The starting design is a 64-residue minibinder with three strands and two helices, modelled against Techylectin-5B.

Target sequence: MTVYCEQTYEGGGWTVIQRRMDGSVNFMRDWQDYKRGFGTLRGEFWLGLDQIHRLTNVARHELLVQLEDFDGGRATARYDHFRIGAESVKYALLELGQCVSCSAGNSLDIHLNESFSTYDNDNSKAHFNCAAKFGGAWWFYKCHKSNLNGEYLRGKLPDTEDSKGIMWNTFRGSKYSLKSSKMMIRPVRRN

Starting design: ERLEYAAAEIDEDGNLALNFIVFDDDDNAVGQKTFVIKDIDEDEVAEMTMGEIRDKAEEFLESQ

Folding the sequences together gives this model.
Amino acid sequence: MTVYCEQTYEGGGWTVIQRRMDGSVNFMRDWQDYKRGFGTLRGEFWLGLDQIHRLTNVARHELLVQLEDFDGGRATARYDHFRIGAESVKYALLELGQCVSCSAGNSLDIHLNESFSTYDNDNSKAHFNCAAKFGGAWWFYKCHKSNLNGEYLRGKLPDTEDSKGIMWNTFRGSKYSLKSSKMMIRPVRRN
Amino acid sequence: ERLEYAAAEIDEDGNLALNFIVFDDDDNAVGQKTFVIKDIDEDEVAEMTMGEIRDKAEEFLESQ
Repeated sequence: MTVYCEQTYEGGGWTVIQRRMDGSVNFMRDWQDYKRGFGTLRGEFWLGLDQIHRLTNVARHELLVQLEDFDGGRATARYDHFRIGAESVKYALLELGQCVSCSAGNSLDIHLNESFSTYDNDNSKAHFNCAAKFGGAWWFYKCHKSNLNGEYLRGKLPDTEDSKGIMWNTFRGSKYSLKSSKMMIRPVRRN
Repeated sequence: ERLEYAAAEIDEDGNLALNFIVFDDDDNAVGQKTFVIKDIDEDEVAEMTMGEIRDKAEEFLESQ
């Protein structure tokens, strides 16, 4: 028997759409998994491209990216607009606003207008499958300046693993896999 | 009115909170509603996968 209580909550706090923290969840997932979401709310997860599309298309959202390295470094990138398309346009990154608080630097700039790709659904503009080569899934171009869905490889990388980690190029470069990442969205408020 | 599952969170009491977008008869988004599911222990909520949470949201909608 379900005991139910309805609560109407006002306005948007931050909705977490992606979190990395410990490598407990496999992020080398297929198109259906990225579409539907995976992981757990208490641990590492990806909310789901369908959910992210629904949220960002019914109201204007801002995006906050929070990053941490293994040396105690922290950085953020906060975008005043973030929107992705529906599956019919491969969840393309359709809107990316100004990085209004940007200590991490802008490692999403080249990904604007790019389709999302997984290893089994390659929509990038490279002559090879970016997701298959570098892991995870992202709005790959040729291929990426960031990939927060990369492999949890724990810090500095050898040349053979270049760009395969949890990467934000403007923060720690392409040969470094971050300790934690969190992507969060929030409706832009009107008073 | 039509509801679509959008997101979930764990509330301050450890319960599963399900967020839905509310659409009117013309398919305009007109609001959001959050429902707290209290018949799942917080230890169980903590271990639920995104797939299980989505299934719970669909079950909730079918019960409305």

All structures and effects here come from comparing computed predictions, and none is measured.

The binder's first two strands lie against a target helix. Binder Glu4 forms a salt bridge with target Arg54, the backbone of binder Tyr5 hydrogen-bonds to target Gln51 and Arg54, and binder Ile21 rests on target Arg54, Leu55 and Val58. The third strand runs near the target's N-terminus, while binder Ala46, Met50 and Ile53 meet the target loop around Leu41 and Arg42. Each mutant is compared with the parent sequence, the best design so far.

## Mutant 1

Would ordering Ile53→Leu give me a better binder than I have now?

Prediction: No, a far worse one. Leucine still touches target Leu41, but the binder shifts. Despite new contacts elsewhere, binder Tyr5 loses its packing on target Gln51 and its bond to target Arg54, and binder Ala6 leaves target Leu55. Those losses may explain the drop.

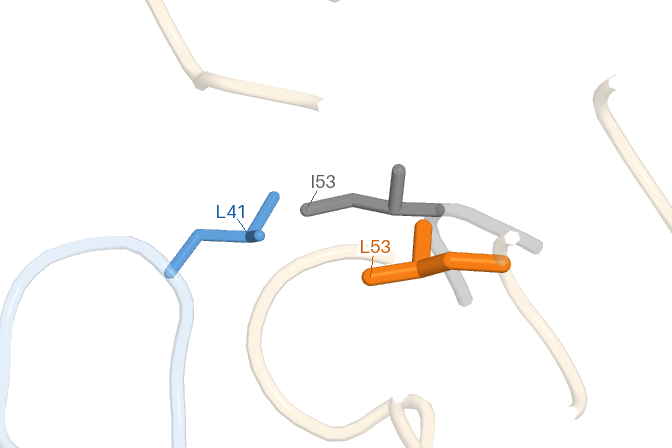
Ile53→Leu beside target Leu41, with the old side chain gray, the new one orange and target residues blue. The close-ups each come from a single predicted structure, whose polar contacts are dashed; a bond that most other predictions lack is treated as absent in the text.

## Mutant 2

Is the Val36→Leu variant worth pursuing for binding?

Prediction: No, it binds worse. Valine only grazes target Tyr4, whereas leucine packs against it and makes a backbone hydrogen bond. However, the binder moves, pulling its Ile21 off target Leu55 and Val58 and breaking its Tyr5 bond to target Arg54, which probably outweighs the gain.

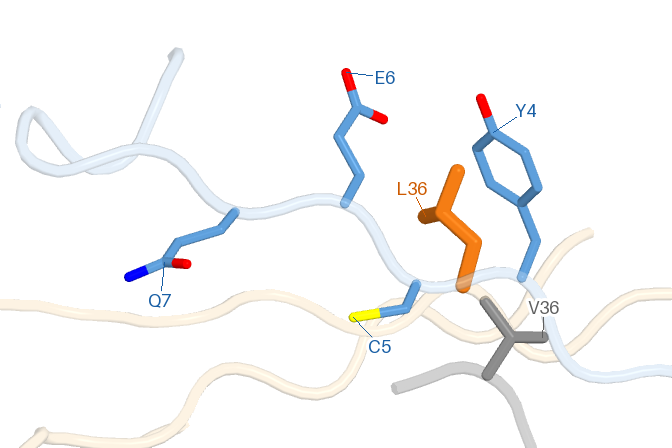
Val36→Leu with target Tyr4, Cys5, Glu6 and Gln7.

## Mutant 3

Good or bad for binding: Ala7→Lys with Ile53→Tyr?

Prediction: Very bad. Position 7 trades packing on target Leu47 for a hydrogen bond to target Thr15, tyrosine stays on target Leu41, and binder Ile21 loses target Leu55. Either larger side chain might crowd this hydrophobic surface, but their effects cannot be separated.

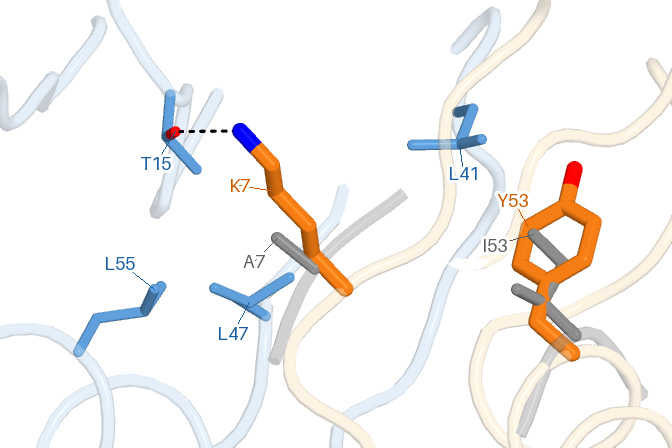
Ala7→Lys and Ile53→Tyr with target Thr15, Leu41, Leu47 and Leu55.

## Mutant 4

Would ordering Ala46→Gly improve on my current binder?

Prediction: Yes, it gives a better binder. Alanine packs against target Arg42, whereas glycine bonds to it backbone to backbone. Binder Glu42 gains a salt bridge to that arginine, binder Met48 gains a backbone bond to target Leu41, and binder Arg54 no longer sits close to the like charge of target Arg36. Removing the methyl group plausibly lets the backbones approach. This mutant becomes the parent sequence.

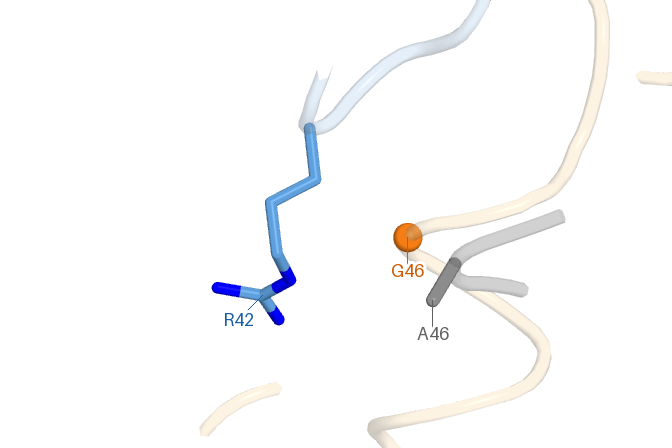
Ala46→Gly beside target Arg42.

## Mutant 5

Is the variant combining Ile21→Val and Ile53→Leu worth pursuing?

Prediction: Yes, it binds far better. The smaller Val21 touches target Leu55 as well as Arg54 and Val58, and Leu53 stays on target Leu41. The binder's third strand gains packing on target Thr2, Tyr4 and Val58. Leu53 fares badly in the starting design, so its effect may depend on its surroundings, and neither substitution can take sole credit. Both join the parent sequence.

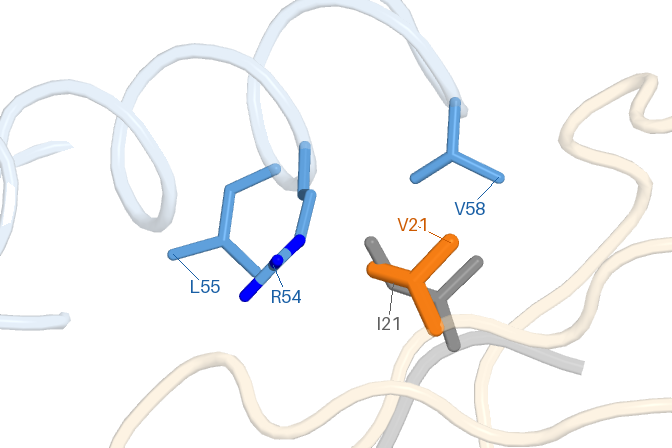
Ile21→Val with target Arg54, Leu55 and Val58.

## Mutant 6

Good or bad for binding: Phe23→Tyr?

Prediction: Neither good nor bad. Both rings only brush target Arg54, so the added hydroxyl seems to offer little. The parent sequence stays.

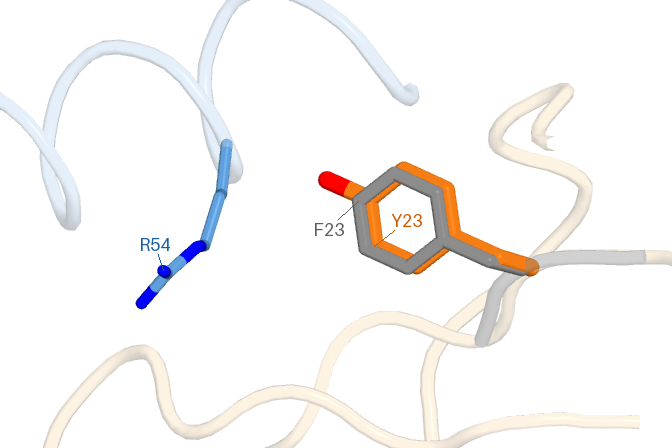
Phe23→Tyr near target Arg54.

## Mutant 7

Would ordering Glu4→Leu get me a better binder?

Prediction: No, a much worse one. Leucine packs on target Arg54, Leu55 and Val58 but cannot form glutamate's salt bridge. The binder repositions, its Tyr5 backbone bond switches from target Arg54 to Gln51, and its Ala7 leaves target Leu47. The charge pair probably helps hold this strand in place.

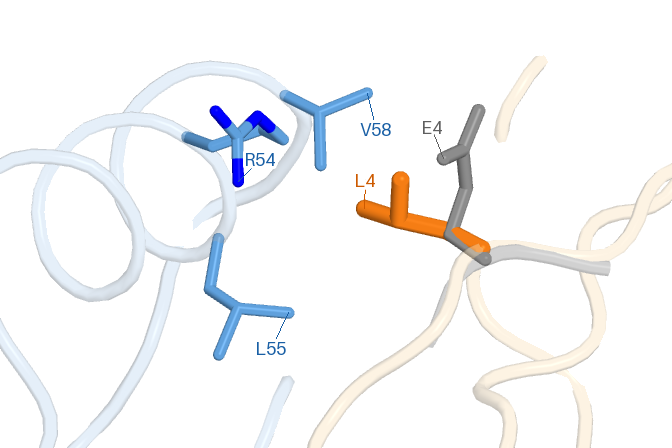
Glu4→Leu with target Arg54, Leu55 and Val58, the old binder overlaid on the new pose.

## Mutant 8

Is the Lys38→Glu variant worth pursuing for binding?

Prediction: Not for binding, which is about unchanged. Lysine bonds to target Thr2 through its backbone and packs on target Thr2 and Tyr4, while glutamate merely skims target Met1 and Val3. These edge contacts appear dispensable.

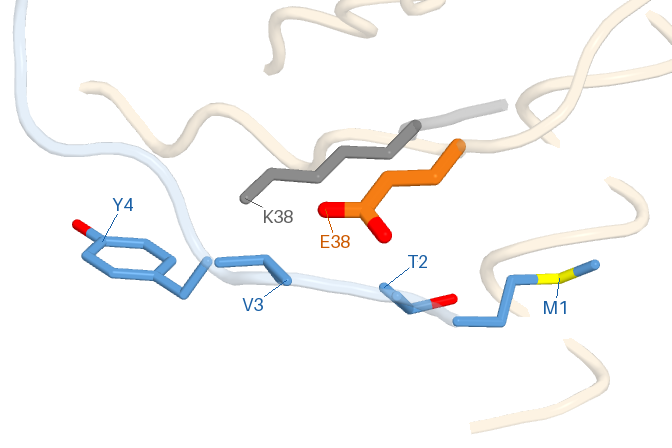
Lys38→Glu with target Met1, Thr2, Val3 and Tyr4.

## Mutant 9

Good or bad for binding: Ala29→Pro with Gln32→Met?

Prediction: Neither. Both positions keep their contact with target Val58. Methionine also reaches target Pro187, while binder Val36 loses its packing on target Tyr4, with little net effect.

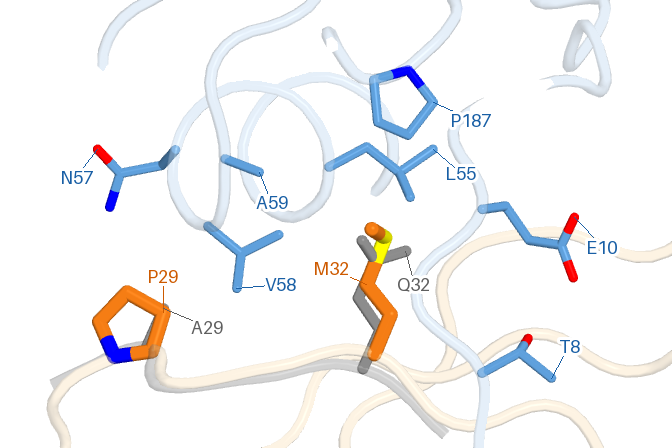
Ala29→Pro and Gln32→Met with nearby target residues, including Asn57, Val58 and Pro187.

## Mutant 10

Would ordering Ile10→Val give me a better binder?

Prediction: No, a roughly equivalent one. Isoleucine packs on target Leu41 and Arg42, and the shorter valine hardly reaches Leu41. Some third-strand contacts also go, though a new hydrogen bond between binder Glu42 and target Arg42 may compensate.

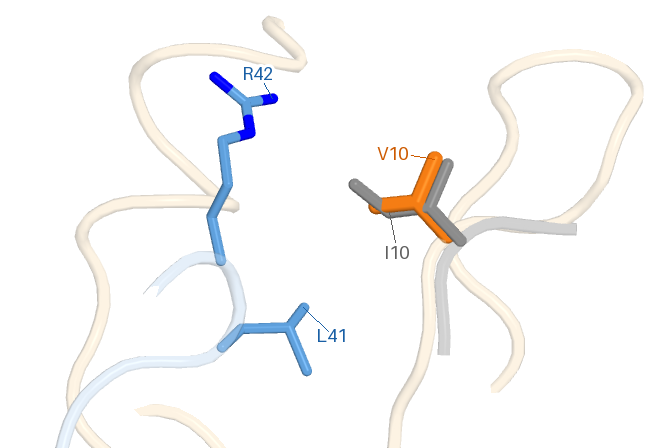
Ile10→Val with target Leu41 and Arg42.

## Mutant 11

Is the variant with Glu4→Leu and Lys38→Glu worth pursuing?

Prediction: No, it binds far worse. Glu38 keeps lysine's contacts with target Thr2 and Tyr4, but the salt bridge to target Arg54 disappears and the binder shifts again. The single mutants point to Glu4→Leu as the cause.

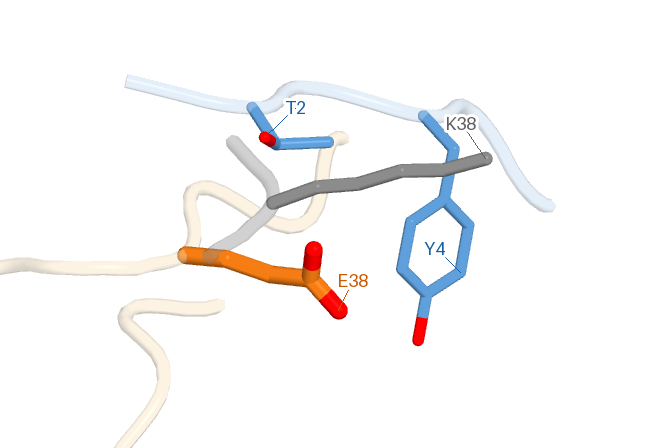
Lys38→Glu with target Thr2 and Tyr4.

## Mutant 12

Good or bad for binding: Glu62→Ala?

Prediction: Neither good nor bad. This position lies near the end of the binder's second helix, and neither side chain makes lasting contact with the target.

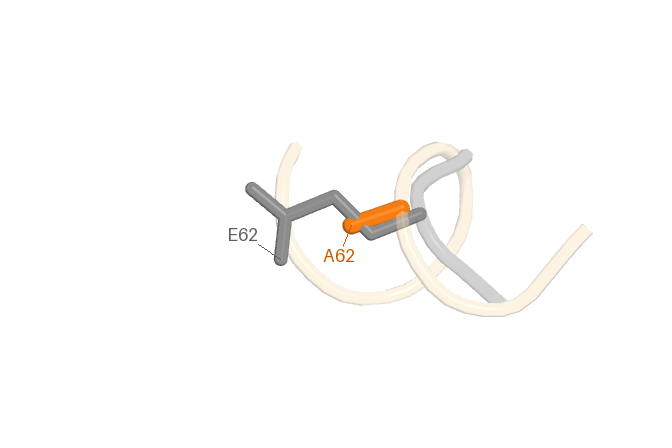
Glu62→Ala, with no target residue close enough to draw.

## Mutant 13

Would ordering Gln32→Met with Phe35→Tyr improve my binder?

Prediction: No, it gives a comparable binder. Methionine keeps target Val58 and adds Tyr9, while tyrosine packs on target Cys5, which phenylalanine only grazes. The extra third-strand packing brings no clear benefit.

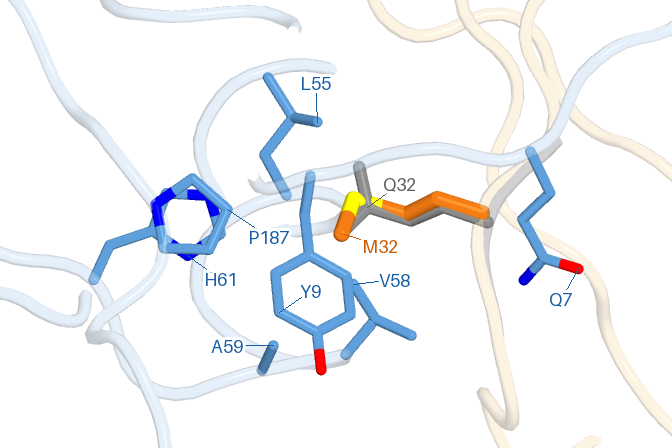
Gln32→Met with nearby target residues, including Tyr9, Val58 and Pro187.

## Mutant 14

Is the variant with Glu4→Tyr and Ile37→Tyr worth pursuing?

Prediction: No, it binds much worse. Binder Tyr37 keeps target Met1 and adds Val3. Binder Tyr4 covers target Arg54, Leu55 and Val58 without a salt bridge, binder Val21 loses the first two of these, and binder Tyr5 loses its bond to target Arg54. The resemblance to Glu4→Leu suggests position 4 is responsible, though neither substitution is tested alone.

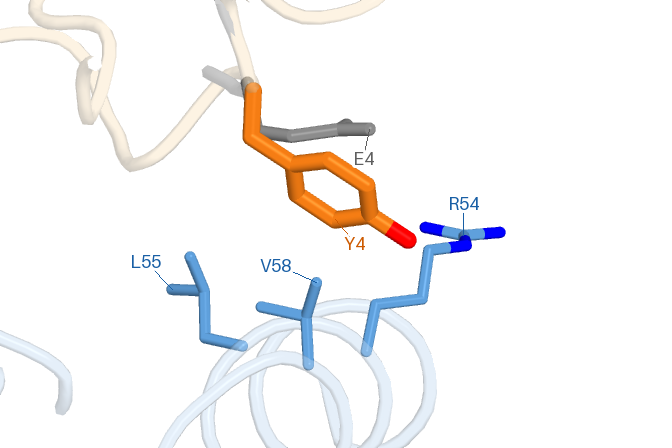
Glu4→Tyr with target Arg54, Leu55 and Val58, the old binder overlaid on the new pose.

## Mutant 15

Good or bad for binding: Ala29→Pro alone?

Prediction: Neither. Like alanine, proline rests on target Val58, and it also touches target Asn57. This binder loop seems to accept the rigid ring without gaining from it.

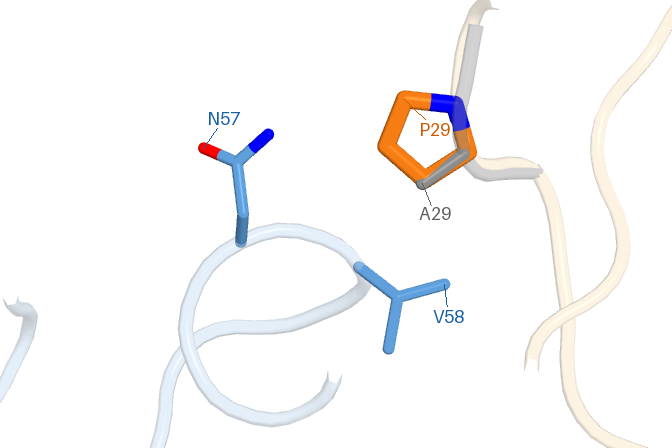
Ala29→Pro with target Asn57 and Val58.

## Mutant 16

Would ordering Lys33→Arg with Gly51→Glu give me a better binder?

Prediction: No, an essentially equivalent one. Lysine only brushes target Glu6 and Gln7, and neither new side chain holds a contact. Some packing on the target's first three residues is lost, apparently at little cost.

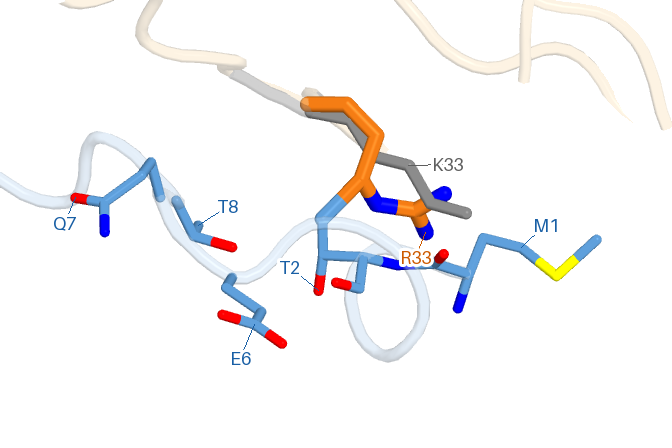
Lys33→Arg with target Met1, Thr2, Glu6, Gln7 and Thr8.

## What the predictions favor

The best design is mutant 5, carrying Ile21→Val, Ala46→Gly and Ile53→Leu. It is predicted to bind far better than the starting design, and its interface is modelled with confidence.

Final design: ERLEYAAAEIDEDGNLALNFVVFDDDDNAVGQKTFVIKDIDEDEVGEMTMGELRDKAEEFLESQ

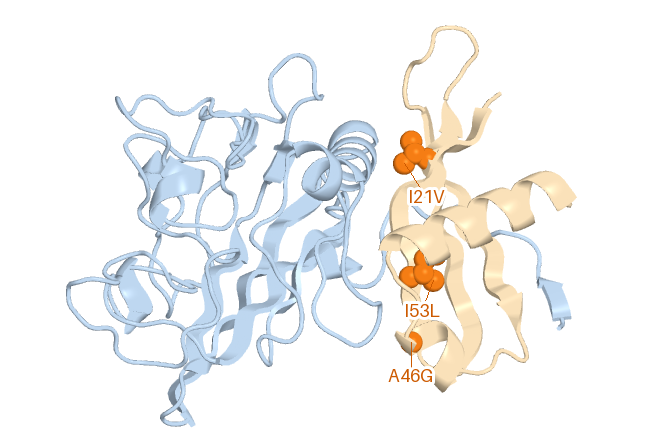
The final complex, with the target pale blue, the binder pale orange and side chains that differ from the start as orange spheres.

At the target helix, the predictions favor glutamate at binder position 4, paired with target Arg54 and supported by the backbone bond from binder Tyr5. Small hydrophobic side chains at binder positions 6, 7 and 21 cover target Leu47, Leu55 and Val58. At the target loop, they favor glycine at binder position 46, which appears to allow backbone bonds to target Leu41 and Arg42 and a salt bridge from binder Glu42. Binder Met50 and Leu53 supply the hydrophobic packing there, with Leu53 favored only alongside Val21 and Gly46.

Binder positions 10, 23, 29, 32, 33, 35, 38, 51 and 62 tolerate the substitutions tried, with no predicted gain. The models argue against swapping Glu4 for a hydrophobic residue, enlarging positions 7 and 53 together, or adding contacts elsewhere at the expense of the binder's hold on the target helix.